Designing a minibinder against ribosomal protein uL30

How does a small protein grip a surface made mostly of loops, where hydrophobic side chains lie among backbone polar groups and flexible positive charges? That is the problem posed by this site on the large ribosomal subunit protein uL30 from Chloroflexota. All structures and outcomes here are computed predictions, and none has been confirmed by experiment.

Target sequence: MAQLKITYTKSVIGYSKDQKATVKSLGLRKLNQSVIHNDTPVIRGMAFKVRHLVTLEEVNDASAATPVVRTSRTYAANPGTSGSSGSEQ

Starting binder, 89 residues: SMVIRIANFMMPRAADPHPGVYMQLRRIRRRLRRSSSRRTLRWILRVLQEWYSDFREELKDAEYEMARLIRIFIRNTKRLIRIIKRLLQ

Computed backbone of the complex, before any changes:
Amino acid sequence: MAQLKITYTKSVIGYSKDQKATVKSLGLRKLNQSVIHNDTPVIRGMAFKVRHLVTLEEVNDASAATPVVRTSRTYAANPGTSGSSGSEQ
Amino acid sequence: SMVIRIANFMMPRAADPHPGVYMQLRRIRRRLRRSSSRRTLRWILRVLQEWYSDFREELKDAEYEMARLIRIFIRNTKRLIRIIKRLLQ
Repeated sequence: MAQLKITYTKSVIGYSKDQKATVKSLGLRKLNQSVIHNDTPVIRGMAFKVRHLVTLEEVNDASAATPVVRTSRTYAANPGTSGSSGSEQ
Repeated sequence: SMVIRIANFMMPRAADPHPGVYMQLRRIRRRLRRSSSRRTLRWILRVLQEWYSDFREELKDAEYEMARLIRIFIRNTKRLIRIIKRLLQ
């Protein structure tokens, strides 16, 4: 199944109680922590609510079935859009 | 003088991961320009007390460099809380 890697990059301090609850429900406790969730509308909705605090990365086993070429070694069109395979940084 | 103290509460850094705190500082400055009513001061006090609690929780899992930043936030928040409480007496 397709999964989402959600990384907590900016603190929720100073934001609403609802956003704080959302970050907690995603399982994010400390900055720069990553968690893996199933790619569902509920999880995407939660991630959208706190999109200014997290980064979202699609992680699935269908790398051979999707247009993985955009993330592969054959080209690096946009370093941040092709997933994780191109990020040496 | 209170506006100046709040404006200098936390110095921005290039990689500061607390955008919500700076957003709220701007709101506090804007509201204080309009009024220093007891209602406004009580609202500021609640915001600061919430920050104090939130920063203490964030400190528990923070790595060394982030913990140093968080301790500065806690110190300054505590100072501001004391100032606001004095104004409300």

Each trial makes one or more swaps in the current lead, which at first is the starting binder. Target residues are always identified as such, and all others belong to the binder.

1. What is the verdict on F55K, which replaces a helix 3 phenylalanine resting against the target's Ile13? Strongly detrimental, in the prediction. The variant cannot be placed on the target with any confidence, so its contacts are unknown. A likely cause is that lysine brings a charge, costly to strip of water, to a spot where a ring covered a hydrophobic side chain.

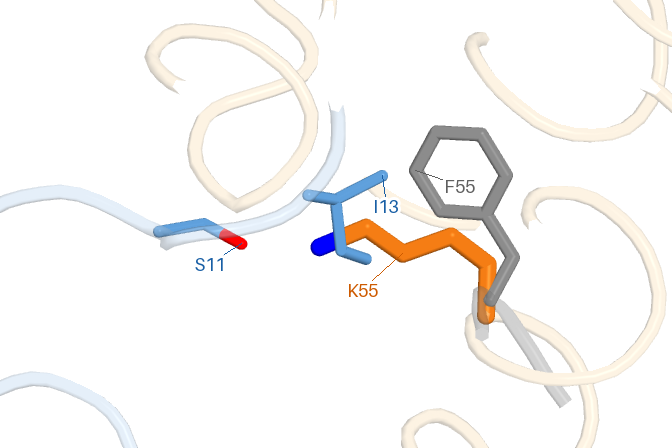
F55K near target Ser11 and Ile13, with the variant laid onto the earlier pose; in close-ups the old side chain is gray, the new one orange and target residues blue. Only one of the repeated predictions is pictured each time, with dashes for its possible hydrogen bonds; the discussion ignores those that don't recur across predictions.

2. Is it true that E58D, shortening a helix 3 glutamate that hydrogen-bonds to target Ser11 and leans on target Ile13, would leave binding unaffected? No, predicted binding drops. Asp58 forms a salt bridge with target Lys20, while Glu50 loses its own. New contacts appear elsewhere, but Met23 leaves target Tyr15 and Asp54 leaves target Ile13. The shorter acid may draw the interface into a poorer arrangement.

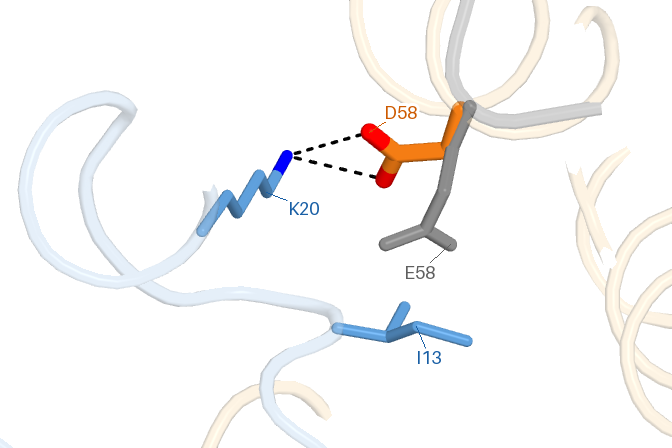
E58D with target Ile13 and Lys20, the old binder laid onto the new pose.

3. What consequence should be expected from G20F, at a helix 2 glycine that only grazes the target's Ile13, Gly14 and Tyr15? Much weaker engagement is predicted, and no reliable bound arrangement emerges. Having no side chain probably lets glycine bring the helix close to this target loop, leaving too little room for a ring.

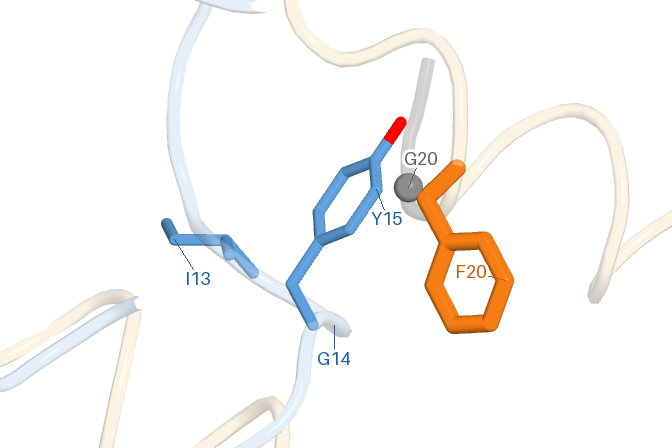
G20F beside target Ile13, Gly14 and Tyr15.

4. How would F55L with E58V change engagement, given that the old residues lie against target Ile13 and Glu58 also bonds to target Ser11? The pair weakens predicted engagement. Leu55 hardly reaches target Ile13, Val58 settles against target Lys20, and Asp54 also loses touch with target Ile13. Thinner cover over that isoleucine is a plausible cause, though the blame cannot be divided between the swaps.

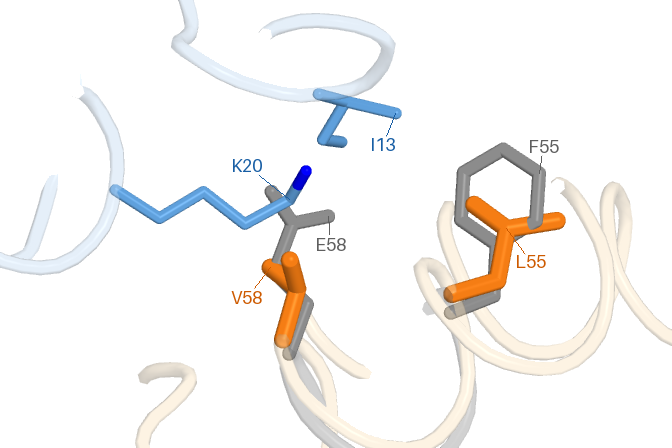
F55L and E58V with target Ile13 and Lys20, the old binder laid onto the new pose.

5. What is the verdict on F55P, which puts proline in place of the ring against target Ile13? Detrimental, as modelled. Pro55 still contacts that isoleucine and Asp16 gains a salt bridge to target Lys10, but Pro17 parts from target Leu31 and Glu50 from target Lys20. Proline is smaller and cannot donate a backbone hydrogen bond, so it may distort helix 3 while filling the space less well.

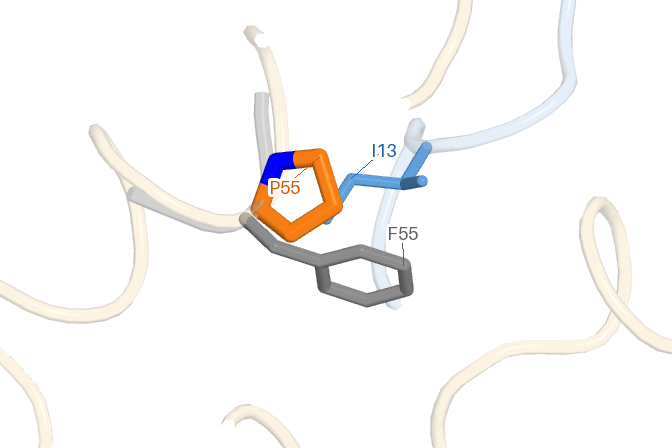
F55P next to target Ile13.

6. Would W51F, at a helix 3 tryptophan that just brushes the target's Ile13 and Gly14, leave binding unaffected? No, predicted binding rises sharply, and this variant becomes the current lead. Phe51 sits directly against target Ile13, joining Val21 and Phe55 around it. The smaller ring probably fits where the bulky indole cannot settle, a reminder that more hydrophobic surface helps only if it can meet its partner.

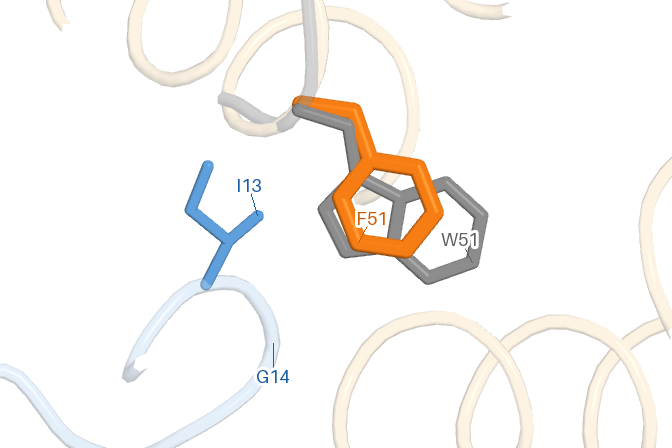
W51F with target Ile13 and Gly14.

7. What should follow from F51I with E58M, replacing the ring on target Ile13 and the glutamate that meets target Ser11 and Ile13? Probably no change in computed engagement, so the current lead stays. Ile51 and Met58 each contact target Ile13. The hydrogen bond from position 58 disappears, while His18 gains one to target Ser11. Other hydrophobic side chains seem able to serve here, although opposing effects could be cancelling.

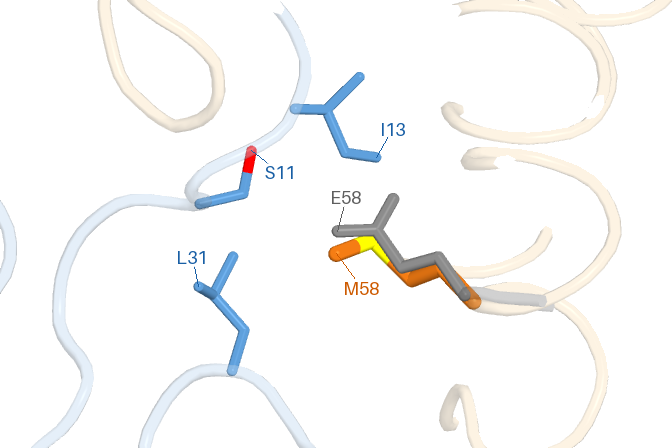
E58M among target Ser11, Ile13 and Leu31.

8. How would D16S with E50D change engagement, when loop residue Asp16 holds target Lys10 by a backbone hydrogen bond and a salt bridge, and Glu50 in helix 3 pairs with target Lys20? Modelled engagement is essentially unchanged, and neither swap is kept. Ser16 retains the backbone bond, while Asp50 has no lasting target contact. The lost salt bridges may be worth little because water competes well for such charges.

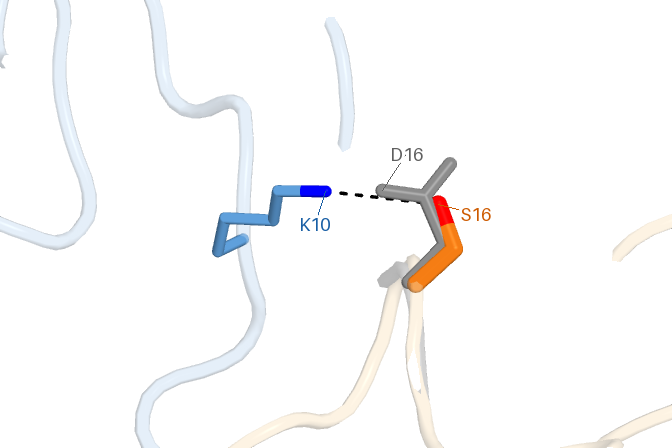
D16S with target Lys10, the old binder laid onto the new pose.

9. What is the verdict on D16K with P17Y, in the loop where Asp16 pairs with target Lys10 and Pro17 bonds backbone to backbone with target Ser11? Beneficial, by prediction, and both swaps join W51F in the current lead. The backbone hydrogen bonds survive, the salt bridge goes, and Tyr17 lies against target Leu31. That added hydrophobic contact is a plausible source of the gain, but this trial does not separate the swaps.

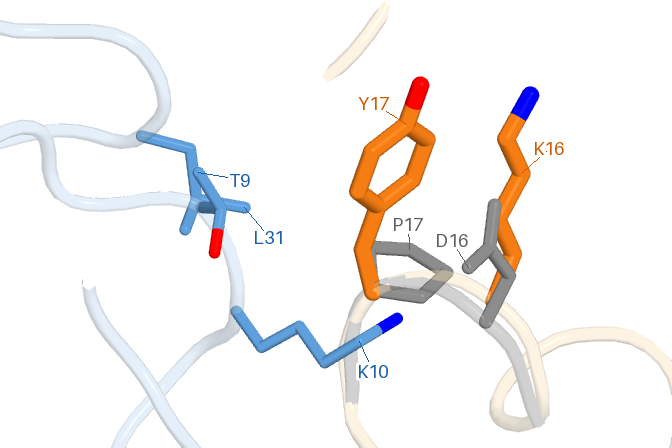
D16K and P17Y with target Thr9, Lys10 and Leu31.

10. Is it true that D61N, neutralizing a helix 3 aspartate that touches target Arg29 and forms a salt bridge with it, would leave binding unaffected? Yes, predicted binding is essentially unaffected, and Asp61 stays. Asn61 still rests on the arginine without pairing charges. Since asparagine has nearly the shape of aspartate, the comparison suggests that the charge itself adds little.

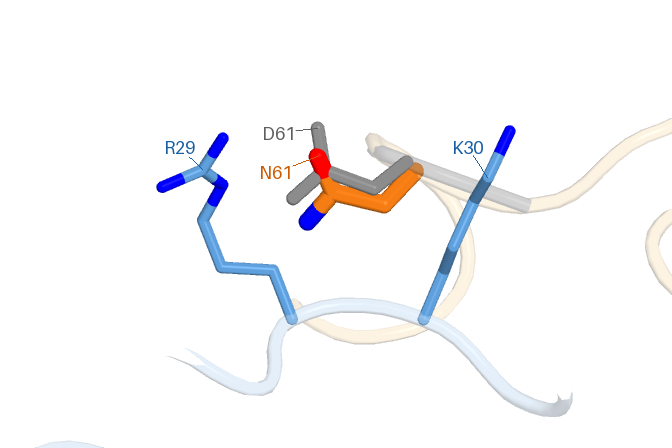
D61N near target Arg29 and Lys30.

11. What consequence would F55S with E58T have, where the old side chains flank target Ile13 and Glu58 bonds to target Ser11? Far weaker engagement is predicted. Thr58 still meets target Ile13, but Ser55 scarcely does, and a new hydrogen bond from His18 to target Ser11 does not make up the difference. Losing the ring is the likelier cause, given the single swaps at position 55, though threonine may contribute.

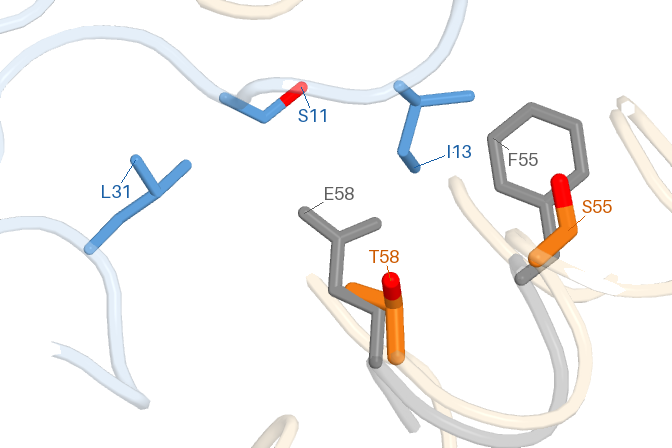
F55S and E58T with target Ser11, Ile13 and Leu31.

12. How would K16Y change engagement, at the loop position whose backbone hydrogen-bonds to target Lys10? It leaves computed engagement about the same, and the current lead keeps its lysine. Tyr16 makes the same bond. A contact made through the main chain is available to many residue types, which probably explains why a ring can stand in for a charge.

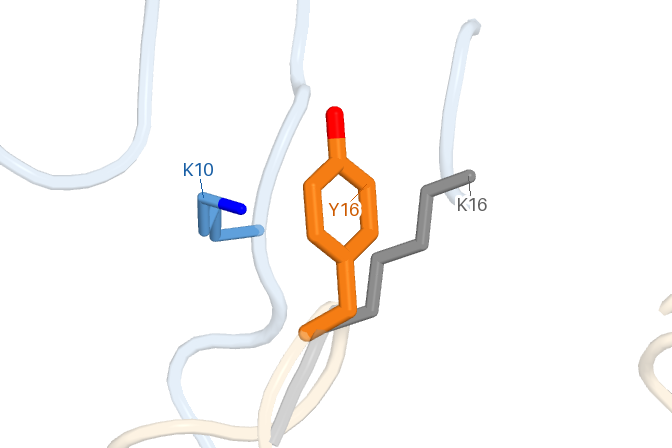
K16Y beside target Lys10.

13. What is the verdict on R39S, at a helix 3 arginine with no persistent target contact? Neutral in the prediction, and the swap is not carried forward. Ser39 does not engage the target either, so the position presumably lies too far from the interface for its size or charge to matter much.

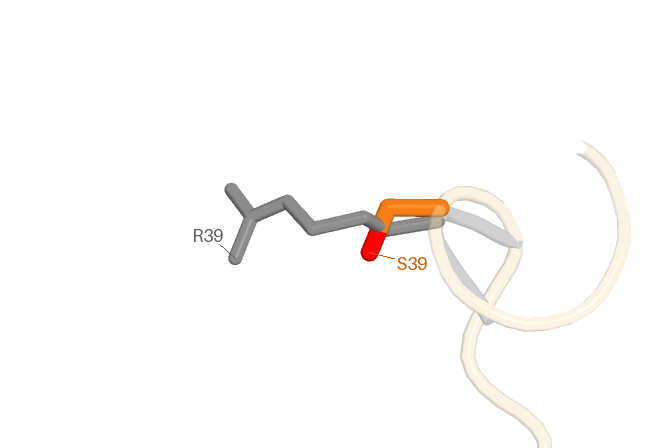
R39S, with no target residue close enough to be drawn.

14. Would binding be unaffected by K16W with E58S, when the backbone of Lys16 bonds to target Lys10 and Glu58 contacts target Ser11 and Ile13? Yes, essentially, as modelled, and the current lead stands. Trp16 keeps the backbone bond, while Ser58 loses the hydrogen bond and only skims target Ile13. Unless tryptophan compensates, the glutamate is dispensable, which suggests that E58D suffers from the rearrangement it brings more than from a missing bond.

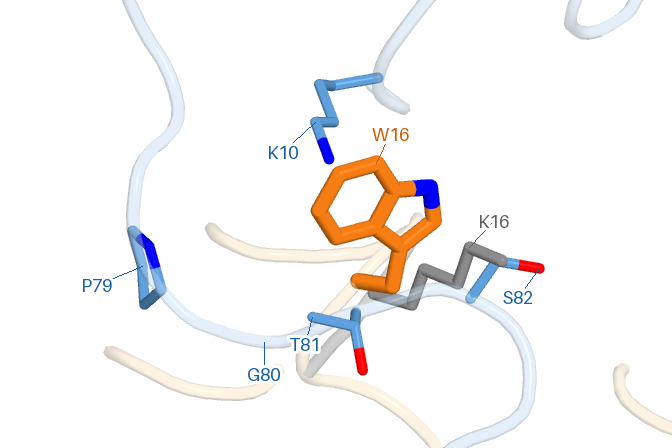
K16W with target Lys10, Pro79, Gly80, Thr81 and Ser82, the old binder laid onto the new pose.

15. What should be expected from G20I, at the glycine lying lightly against the target's Ile13, Gly14 and Tyr15? Predicted engagement is much weaker. Ile20 presses on target Gly14 and Tyr15, but Val21 loses its packing and backbone hydrogen bond with target Ile13, and Gln24 loses its bond to the backbone of target Gly14. The branched side chain seems to wedge helix 2 away from the loop, consistent with the crowding inferred for phenylalanine.

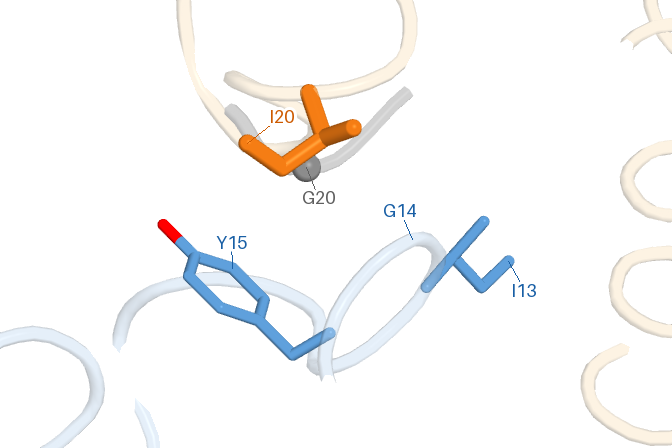
G20I beside target Ile13, Gly14 and Tyr15.

16. How would E50Y change engagement, replacing the glutamate that forms a salt bridge with target Lys20? It leaves predicted engagement much as it is, and Glu50 is retained. Tyr50 makes only glancing contact with target Lys17 and Lys20, while Asp61 picks up contact with target Lys30. The salt bridge again looks expendable, perhaps because Asp54 also pairs with target Lys20.

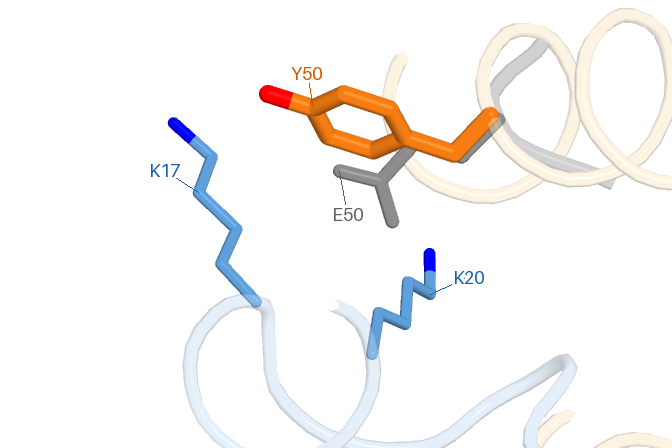
E50Y near target Lys17 and Lys20.

17. What is the verdict on H18W with D61E, changing a loop histidine against target Ser11 and the aspartate paired with target Arg29? Neutral, as computed, so neither is adopted. Trp18 touches target Ser11 and also reaches target Leu31, and Glu61 preserves the salt bridge. The contacts do not explain why the extra hydrophobic packing brings no gain.

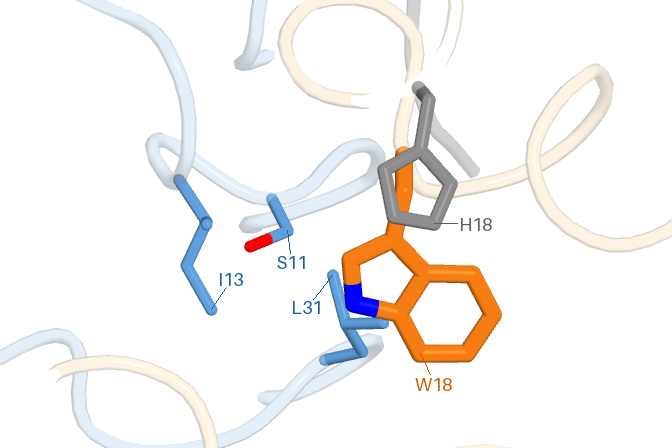
H18W with target Ser11, Ile13 and Leu31.

18. Is it true that E50D with D61S, altering the acids paired with target Lys20 and Arg29 respectively, would leave binding unaffected? Yes, expected binding is about the same, and the current lead remains. Asp50 finds no stable partner on the target, and Ser61 hydrogen-bonds to the backbone of target Arg29. Together with the single swaps at these positions, this suggests that neither charge pair bears much of the load.

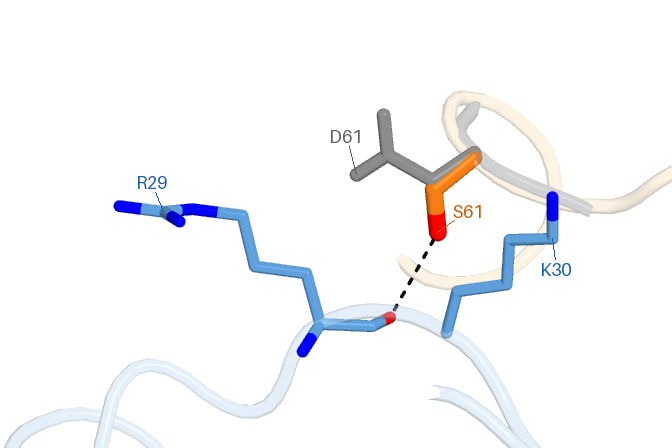
D61S near target Arg29 and Lys30.

19. What would follow from V21K, at a helix 2 valine that nestles against target Ile13 and bonds with it backbone to backbone? Far weaker engagement is predicted, with no trustworthy placement of the binder from which to read contacts. As at position 55, a long, charged side chain probably suits the hydrophobic cluster poorly, and here it may also disturb the backbone pairing.

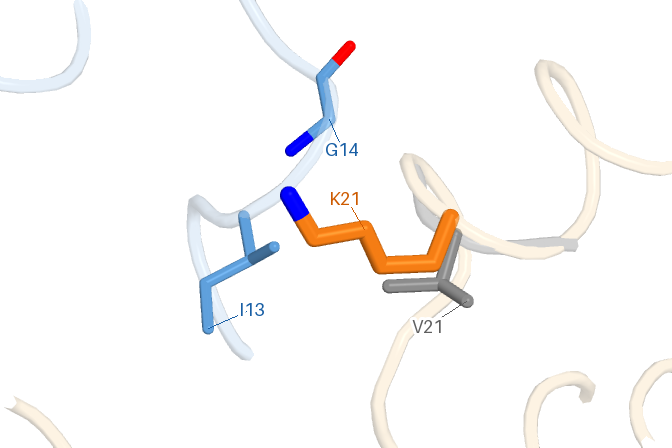
V21K with target Ile13 and Gly14, the variant laid onto the earlier pose.

The best design overall comes from trial 9 and carries D16K, P17Y and W51F. Its predicted binding is far better than that of the starting binder, and its interface is modelled with confidence.

Final sequence: SMVIRIANFMMPRAAKYHPGVYMQLRRIRRRLRRSSSRRTLRWILRVLQEFYSDFREELKDAEYEMARLIRIFIRNTKRLIRIIKRLLQ

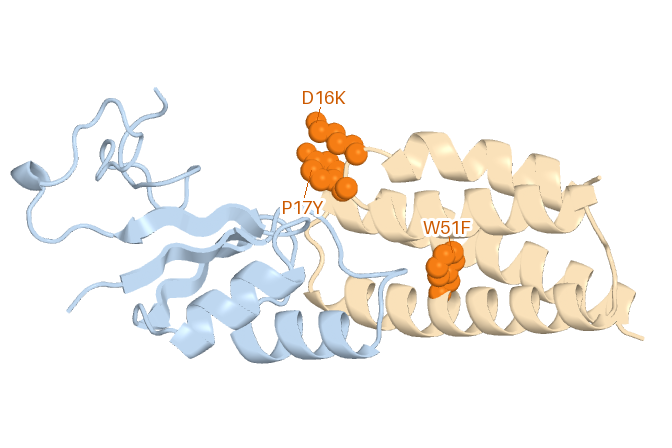
The whole final complex, with the target pale blue, the binder pale orange and side chains that differ from the start as orange spheres.

What, then, does this target want from a binder? The predictions favor a close hydrophobic fit around target Ile13, supplied by Val21, Phe51 and Phe55. Phenylalanine does much better than tryptophan at position 51, where isoleucine is also tolerated alongside E58M. They favor glycine at position 20, apparently so that Val21 and Gln24 can reach the backbone of target Ile13 and Gly14. In the binder's loop they favor Lys16 and Tyr17 as a pair, with backbone bonds to target Lys10 and Ser11 and a ring on target Leu31, although position 16 accepts very different side chains.

The salt bridges from positions 16, 50 and 61 appear optional, and position 58 tolerates methionine or serine in the pairs tried. What the predictions disfavor is bulk at position 20, lysine at 21 or 55, proline at 55, aspartate at 58, and shrinking 55 and 58 together.